Target, a bacterial DUF3368 domain-containing protein: MIIISDTSPLCYLILIDCIDILPQLYGNVIITEAVYQELQAEATPEIVKKWIKNPPNWLIIETINDLSDTELDKLDQGEKEAIILAEEIKADLVILDDKIARNIANKRGLKIIGLLGILGNAAQNNLIDLSTKITELQQTSFFISPKLLNLVRKKFNLE

Starting antibody Fv: VH: QITLKESGPTLVKPTQTLTLTCTFSGFSLSDDFIEVSWIRQPPGKALEWLASIDSVGDTYNNPSLKSRLTVTKDTSKNQVVLTMTNMDPVDTATYYCAREGGDDNGVLIADIWGQGTLVTVSS VL: DIQMTQSPSSLSTSVGDRVTITCRASQDIFKALAWYQQKPGKAPKLLIYAADSLESGVASRFSGSGSGTDFTFTISSLQPEDVATYFCQQNYDEEQTFGQGTKLEIK

Predicted complex (target, then binder):
């Protein structure tokens, strides 16, 4: 399974101490050089920067050969490179949270999943307790409305 | 391409039951984090949310109209149906259906609306 | 239920002017607020979501800001095609509520 990730879902999974669900669900996860650099940026939380200093074997870092896609110029570099790489290697799944990035990826026929979908799938596979991890996620900068939270809990049938 | 279209009668008599159908394409109600909402607007007035149905099939009604509203779905036809009983001239409005799609910004957003259908309630 | 108070109810100004419209929520809705444009006889069109994020294909002269209870919508330089009614919507809970709208006209 070829899966590519953007920066922000990885940051949140590290912050709530459940990044290890990714290899359990998907095996290897690919990031681009831009995403690798964003994980080390000055503004990135220290726990995330410490984590990426010693990347696990399942995290694969790839470079992009061609960045000449003008439709993607509106996106952050990490999002742009994730979509370009996903098309180049015919990825089975792309982890994206940004609405504009997801819309472009969908239009191009890429299959996408976001952070809440990953957490839901992990809970269905008994890897995490969804309620606990949502509570931890709410302690970060991540917002989830009661409306969406209720729908997530029902969708994954965790009660 | 995501689209929604409202259909049904444009003229209803007082006390009658209104039935409106929202037919959509480009998405399914079984897709993750999707709702379809019914929203109306009396001429020259504010929008009023009526009812919604979510991707797991649960329905939500405006409490001020709760006993008058029923929302059902037919996933095989990509349709959501609003039934509103005991129509009155004050219910004259344009009726919209809208898709609420979630992204992982943590909200559901009504990003695609039907064109609306004007329903006039008069004798 | 969450009440949305929008102001002003109408606004008349000149092409090129800066336009500001506000919404206040009766409780903390964080960033769960959207702004719509509606032209006569047309469905609402989403402009801004999550309080400050610009919808795809929407002109950059439109912007939003705020969180919690106080939200602002801005048109940086009014254009003739911007004549419309603008309104906010909270999407924090299932009982969606809308602002009363601001009718924007050109002098």
């Amino acid at each position: 399974m070829i899966i590519i990730s953007d920066t922000s879902p990885l940051c949140y999974l590290i912050l709530i101490d459940c990044i290890d669900i990714l290899p359990q669900l998907y095996g290897n996860v690919i990031i681009t050089e831009a995403v690798y650099q964003e994980l080390q940026a000055e503004a990135t939380p220290e726990i995330v920067k410490k984590w990426i200093k010693n990347p696990p074997n399942w995290l694969i870092i790839e470079t992009i050969n061609d960045l000449s896609d003008t439709e993607l110029d509106k996106l952050d570099q990490g999002e742009k490179e994730a979509i370009i790489l996903a098309e180049e290697i015919k990825a089975d799944l792309v982890i994206l949270d940004d609405k504009i990035a997801r819309n472009i990826a969908n239009k191009r026929g890429l299959k996408i999943i976001g952070l809440l979908g990953i957490l839901g799938n992990a809970a269905q596979n008994n890897l995490i307790d969804l309620s606990t991890k949502i509570t931890e996620l709410q302690q970060t900068s991540f917002f989830i409305s009661p409306k969406l939270l209720n729908l997530v809990r029902k969708k994954f049938n965790l009660e | 391409q995501i689209t929604l279209k409202e259909s049904g009668p444009t003229l209803v008599k007082p006390t009658q039951t209104l039935t409106l159908t929202c037919t959509f394409s480009g998405f399914s109600l079984s897709d993750d984090f999707i709702e379809v909402s019914w929203i109306r607007q009396p001429p020259g007035k504010a929008l009023e949310w009526l009812a919604s149905i979510d991707s797991v099939g649960d329905t939500y009604n405006n409490p001020s109209l709760k006993s008058r509203l029923t929302v059902t779905k037919d996933t095989s036809k990509n349709q959501v149906v609003l039934t509103m009983t005991n129509m009155d001239p004050v219910d004259t409005a344009t009726y919209y259906c809208a898709r609420e799609g979630g992204d992982d910004n943590g909200v559901l957003i009504a990003d695609i609306w039907g064109q609306g259908t004007l329903v006039t309630v008069s004798s | 239920d969450i009440q949305m108070t929008q102001s002003p109810s109408s606004l008349s100004t000149s092409v090129g002017d800066r336009v500001t419209i506000t919404c206040r929520a009766s409780q903390d809705i964080f960033k769960a607020l959207a702004w719509y444009q509606q032209k006569p006889g047309k469905a609402p069109k989403l402009l801004i979501y999550a309080a400050d994020s610009l919808e795809s294909g929407v002109a950059s002269r439109f912007s939003g800001s705020g969180s919690g209870t106080d939200f602002t919508f801005t048109i940086s330089s009014l254009q003739p095609e911007d004549v419309a009614t603008y309104f906010c919507q909270q999407n924090y809970d299932e009982e969606q509520t809308f602002g009363q709208g601001t009718k924007l006209e050109i002098k």

The site is mostly helical. Target Leu116, Leu148, Leu151, Val152 and Phe156 form a hydrophobic patch, while loops contribute Asp97, Phe143 and Ser145. Target Lys99, Lys147, Lys154 and Lys155 all begin in salt bridges with the antibody.

Antibody residues are marked HC (heavy chain) or LC (light chain), and unmarked residues are the target's. Numbering is sequential along each chain. All structures and changes in binding are predictions, not measurements.

## Design 1: HC 101 and 104

HC G101V with HC D104E gives a better predicted binder, and both CDR-H3 substitutions are kept. HC Val101 grazes Lys99, where glycine had no lasting contact. HC Glu104 retains the aspartate's contact with Asp97 and adds hydrogen bonds to the backbones of Asp97 and Lys99. These may outweigh its new position against the like-charged Asp98, though either substitution could account for the gain.

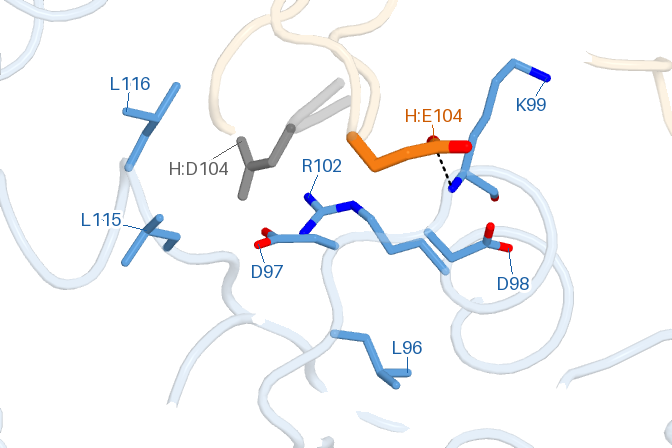
HC D104E near target Asp97, Asp98 and Lys99, with the old side chain gray, the new one orange and target residues blue. Throughout, dashed lines are the polar contacts of just the one model drawn; the description keeps to bonds found in a majority of the models.

## Design 2: HC 103 and LC 54

HC D103S and LC L54Q are together predicted to be harmless, but bring no gain and are not kept. The serine gives up the aspartate's contact with Lys99, while LC position 54 only brushes Ile100 with either side chain. A new hydrogen bond from LC Asn91 to Lys147 may offset the loss.

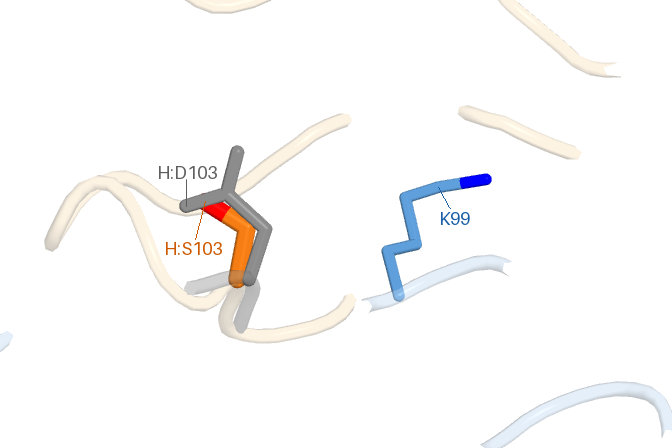
HC D103S beside target Lys99.

## Design 3: HC 33 and 54

Combining HC F33L and HC D54N makes a much poorer predicted binder than Design 1. HC Phe33 spans the hydrophobic patch, whereas the smaller leucine reaches only Leu148. HC Asn54 loses the aspartate's contact with Leu151 and salt bridge to Lys154, and the bridge from HC Glu100 to Lys147 also disappears. Lost burial and lost charge pairing could both contribute.

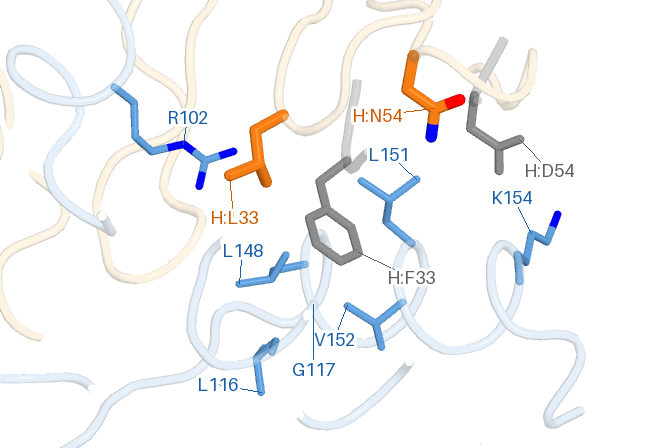
HC F33L and HC D54N with target Leu116, Leu148, Leu151, Val152 and Lys154.

## Design 4: HC 109 and LC 30

The pair HC I109V and LC F30Y is predicted to be helpful and is carried forward. HC Val109 rests against Lys99, although the larger isoleucine had no stable contact, and LC Tyr30 keeps an aromatic ring on Phe143. Elsewhere, HC Leu108 gains Leu151 and LC Asn91 hydrogen-bonds to Lys147, while HC Phe33 loses Gly117 and Phe156. The benefit may come from the interface settling differently.

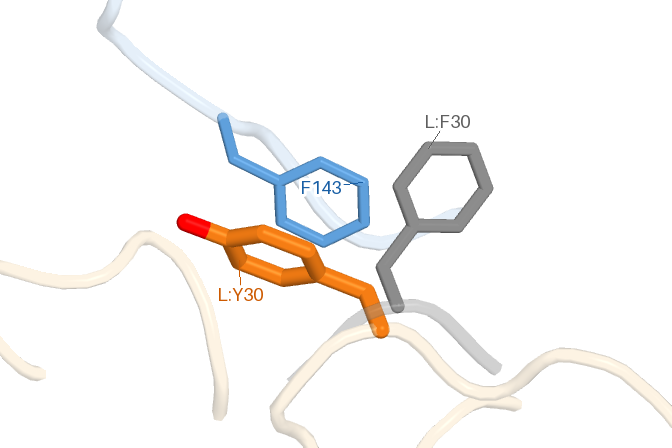
LC F30Y beside target Phe143.

## Design 5: HC 35

HC E35L alone yields a better predicted binder, which becomes the best design so far. The CDR-H1 glutamate formed a salt bridge with Lys147 and touched Leu151; leucine lies against both. HC Phe33 regains Phe156, and HC Asp54 loses its bridge to Lys154. Burying a carboxylate may cost more here than its salt bridge repays, since lysine also offers a hydrocarbon stem and Lys147 still has HC Glu100 as a partner.

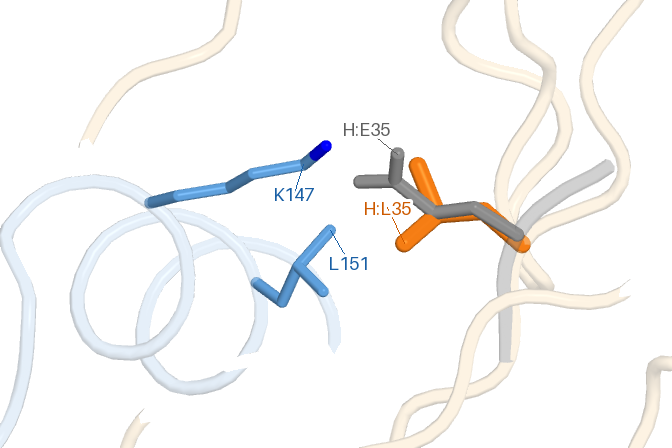
HC E35L with target Lys147 and Leu151.

## Design 6: HC 35 and LC 30

HC L35R plus LC Y30K is predicted to be very harmful. Arginine still contacts Lys147 and Leu151 but brings a positive charge close to that lysine. LC Lys30 stays on Phe143 without an aromatic ring, and LC Asn91 lets go of Lys147. Repulsion is a plausible cause, although its effect cannot be separated from that of losing the ring.

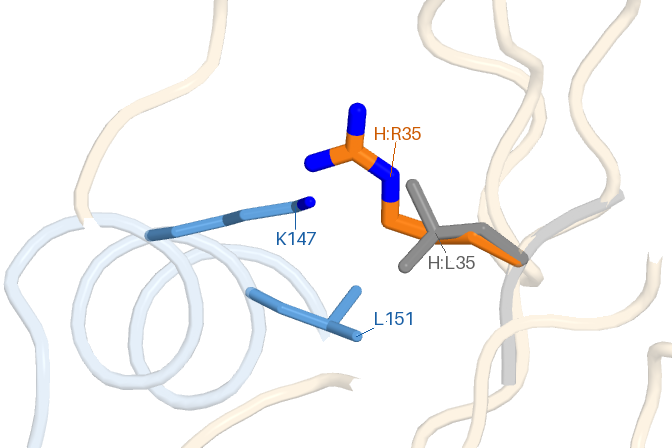
HC L35R with target Lys147 and Leu151.

## Design 7: HC 104

With HC E104G, the antibody is a poorer predicted binder than Design 5. Glycine makes a backbone hydrogen bond with Asp97 but gives up the glutamate's contact with Asp98 and hydrogen bond to the Lys99 backbone. The side chain appears useful despite the neighboring negative charge, and glycine may also loosen the loop.

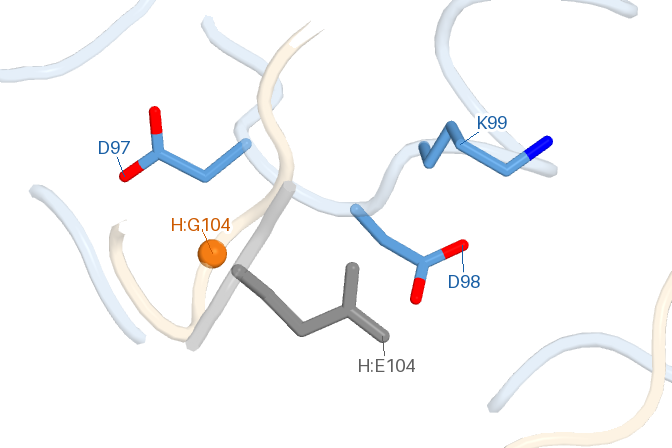
HC E104G near target Asp97, Asp98 and Lys99.

## Design 8: LC 55

LC E55L is predicted to be strongly harmful. The CDR-L2 glutamate's salt bridge to Lys99 gives way to a glancing contact. HC Val101 also loses Lys99, and the positive HC Arg99 now sits near that lysine. This part of the site seems to need the acidic partner, in contrast to HC position 35, where the same exchange is favored.

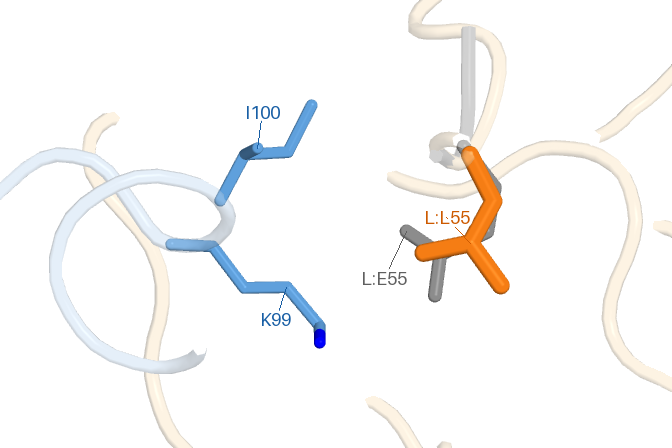
LC E55L near target Lys99 and Ile100.

## Design 9: HC 108 and LC 49

HC L108R together with LC Y49L produces a far poorer predicted binder. In Design 5, HC Leu108 nestles among Lys147, Leu148 and Leu151, and the framework residue LC Tyr49 covers Lys99 and Ile100. The variant cannot be placed reliably on the target, so its contacts are unknown. Arginine would plausibly suit leucine and lysine neighbors badly, and leucine offers less surface than tyrosine.

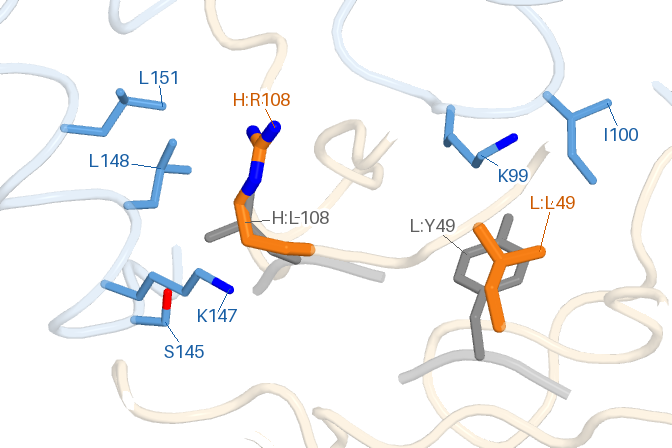
HC L108R and LC Y49L with target Lys99, Ile100, Lys147, Leu148 and Leu151.

## Design 10: HC 105 and 106

Introducing HC N105Y and HC G106I is predicted to be very harmful. HC Tyr105 contacts Asp97 and Phe142, where asparagine only skimmed Phe143, and HC Ile106 preserves the glycine's hydrogen bonds with Ser145. These local contacts do not explain the drop. Added bulk may strain the loop or shift the antibody, consistent with lost hydrogen bonds from HC Gly26 to Asn106 and HC Tyr60 to Asn150.

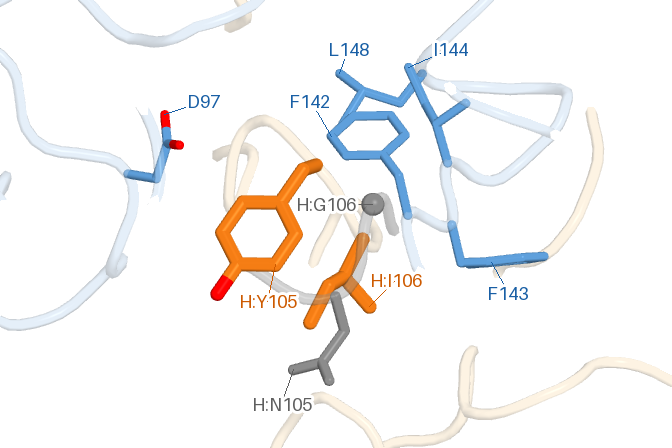
HC N105Y and HC G106I near target Asp97, Phe142, Phe143 and Ile144.

## Design 11: HC 106 and LC 30

The design carrying HC G106S and LC Y30M is a much poorer predicted binder. Serine keeps the backbone pairing with Ser145 and adds one with Phe143, but loses the glycine's other hydrogen bond to Ser145. Methionine replaces the ring against Phe143, and HC Phe33 loses Leu116 and Phe156. Taken with Design 10, this suggests that the loop prefers glycine, though neither design changes it alone.

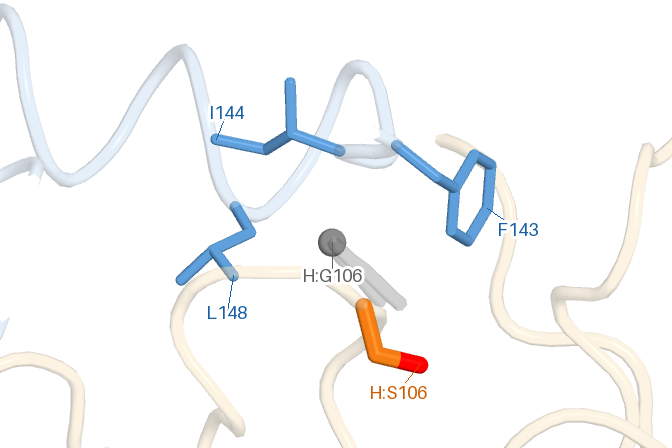
HC G106S near target Phe143, Ile144 and Leu148.

## Design 12: HC 35 and LC 30

HC L35I paired with LC Y30W is predicted to be harmful. Isoleucine keeps Lys147 but loses Leu151, perhaps because it branches closer to the backbone. Tryptophan sits on Phe143 as tyrosine did, while HC Asp32 switches its salt bridge from Lys155 to Arg102. Either change of shape could be responsible.

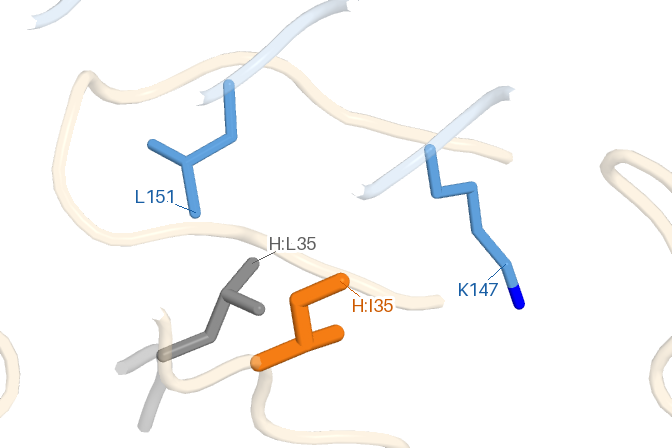
HC L35I with target Lys147 and Leu151.

## Design 13: HC 35

HC L35M is predicted to be harmless, without improving on the leucine, which stays. Methionine touches both Lys147 and Leu151, just as leucine does. A nonpolar side chain that reaches both appears to be enough.

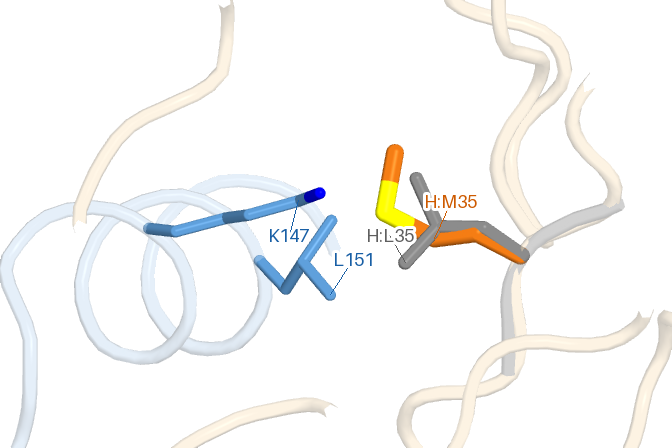
HC L35M with target Lys147 and Leu151.

## Design 14: HC 60 and 101

HC Y60V with HC V101E gives a predicted binder comparable to the best design so far, and neither is adopted. HC Val60 gives up the tyrosine's hydrogen bonds to Asn150 and Lys154, while HC Glu101 trades contact with Lys99 for a salt bridge to Arg102. The effects may cancel, or both may be small.

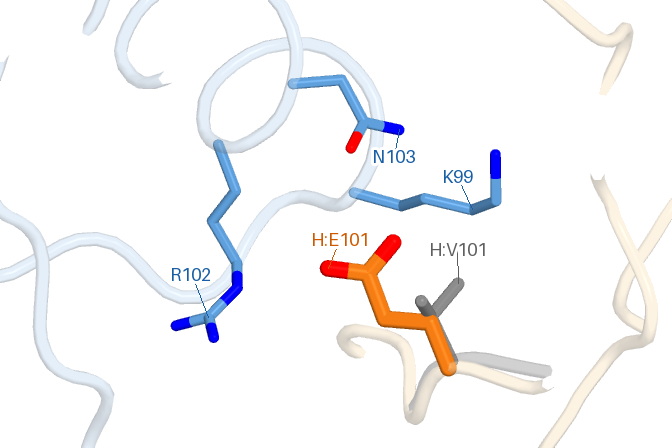
HC V101E near target Lys99, Arg102 and Asn103.

## Final design and target preferences

Design 5 is the best overall and a far better predicted binder than the start, with a confidently modeled interface. It carries HC E35L, HC G101V, HC D104E, HC I109V and LC F30Y.

Final sequence: VH: QITLKESGPTLVKPTQTLTLTCTFSGFSLSDDFILVSWIRQPPGKALEWLASIDSVGDTYNNPSLKSRLTVTKDTSKNQVVLTMTNMDPVDTATYYCAREVGDENGVLVADIWGQGTLVTVSS VL: DIQMTQSPSSLSTSVGDRVTITCRASQDIYKALAWYQQKPGKAPKLLIYAADSLESGVASRFSGSGSGTDFTFTISSLQPEDVATYFCQQNYDEEQTFGQGTKLEIK

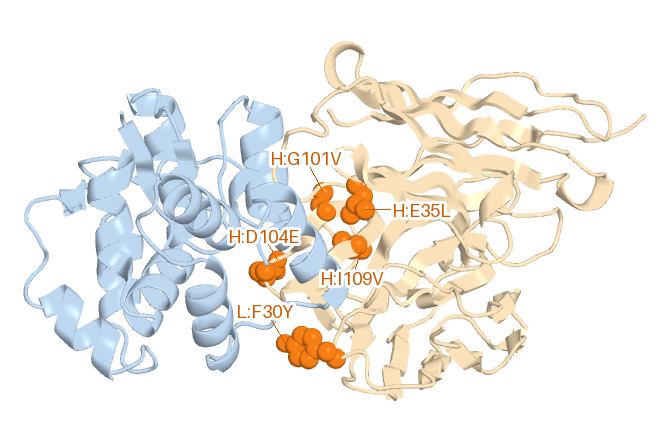
The final complex, with the target pale blue, the antibody pale orange and the substituted side chains as orange spheres.

The predictions favor a nonpolar core with acidic partners for the surrounding lysines. Single substitutions give the clearest guidance: leucine or methionine at HC 35 against Lys147 and Leu151, glutamate at LC 55 for the charge of Lys99, and glutamate at HC 104 to reach that lysine's backbone.

Paired substitutions suggest, less firmly, keeping HC Phe33 and HC Leu108 on the hydrophobic patch, HC Asp54 beside it, HC Gly106 against Ser145, LC Tyr30 on Phe143 and LC Tyr49 over Lys99 and Ile100. HC positions 60, 101 and 103 and LC position 54 look more tolerant.

The predictions disfavor designs that put arginine near Lys147, shrink the aromatic contacts, add a side chain at HC 106 or remove the acid at LC 55. A salt bridge is not always worth keeping, however: at HC 35, next to the hydrophobic patch, they prefer nonpolar contact.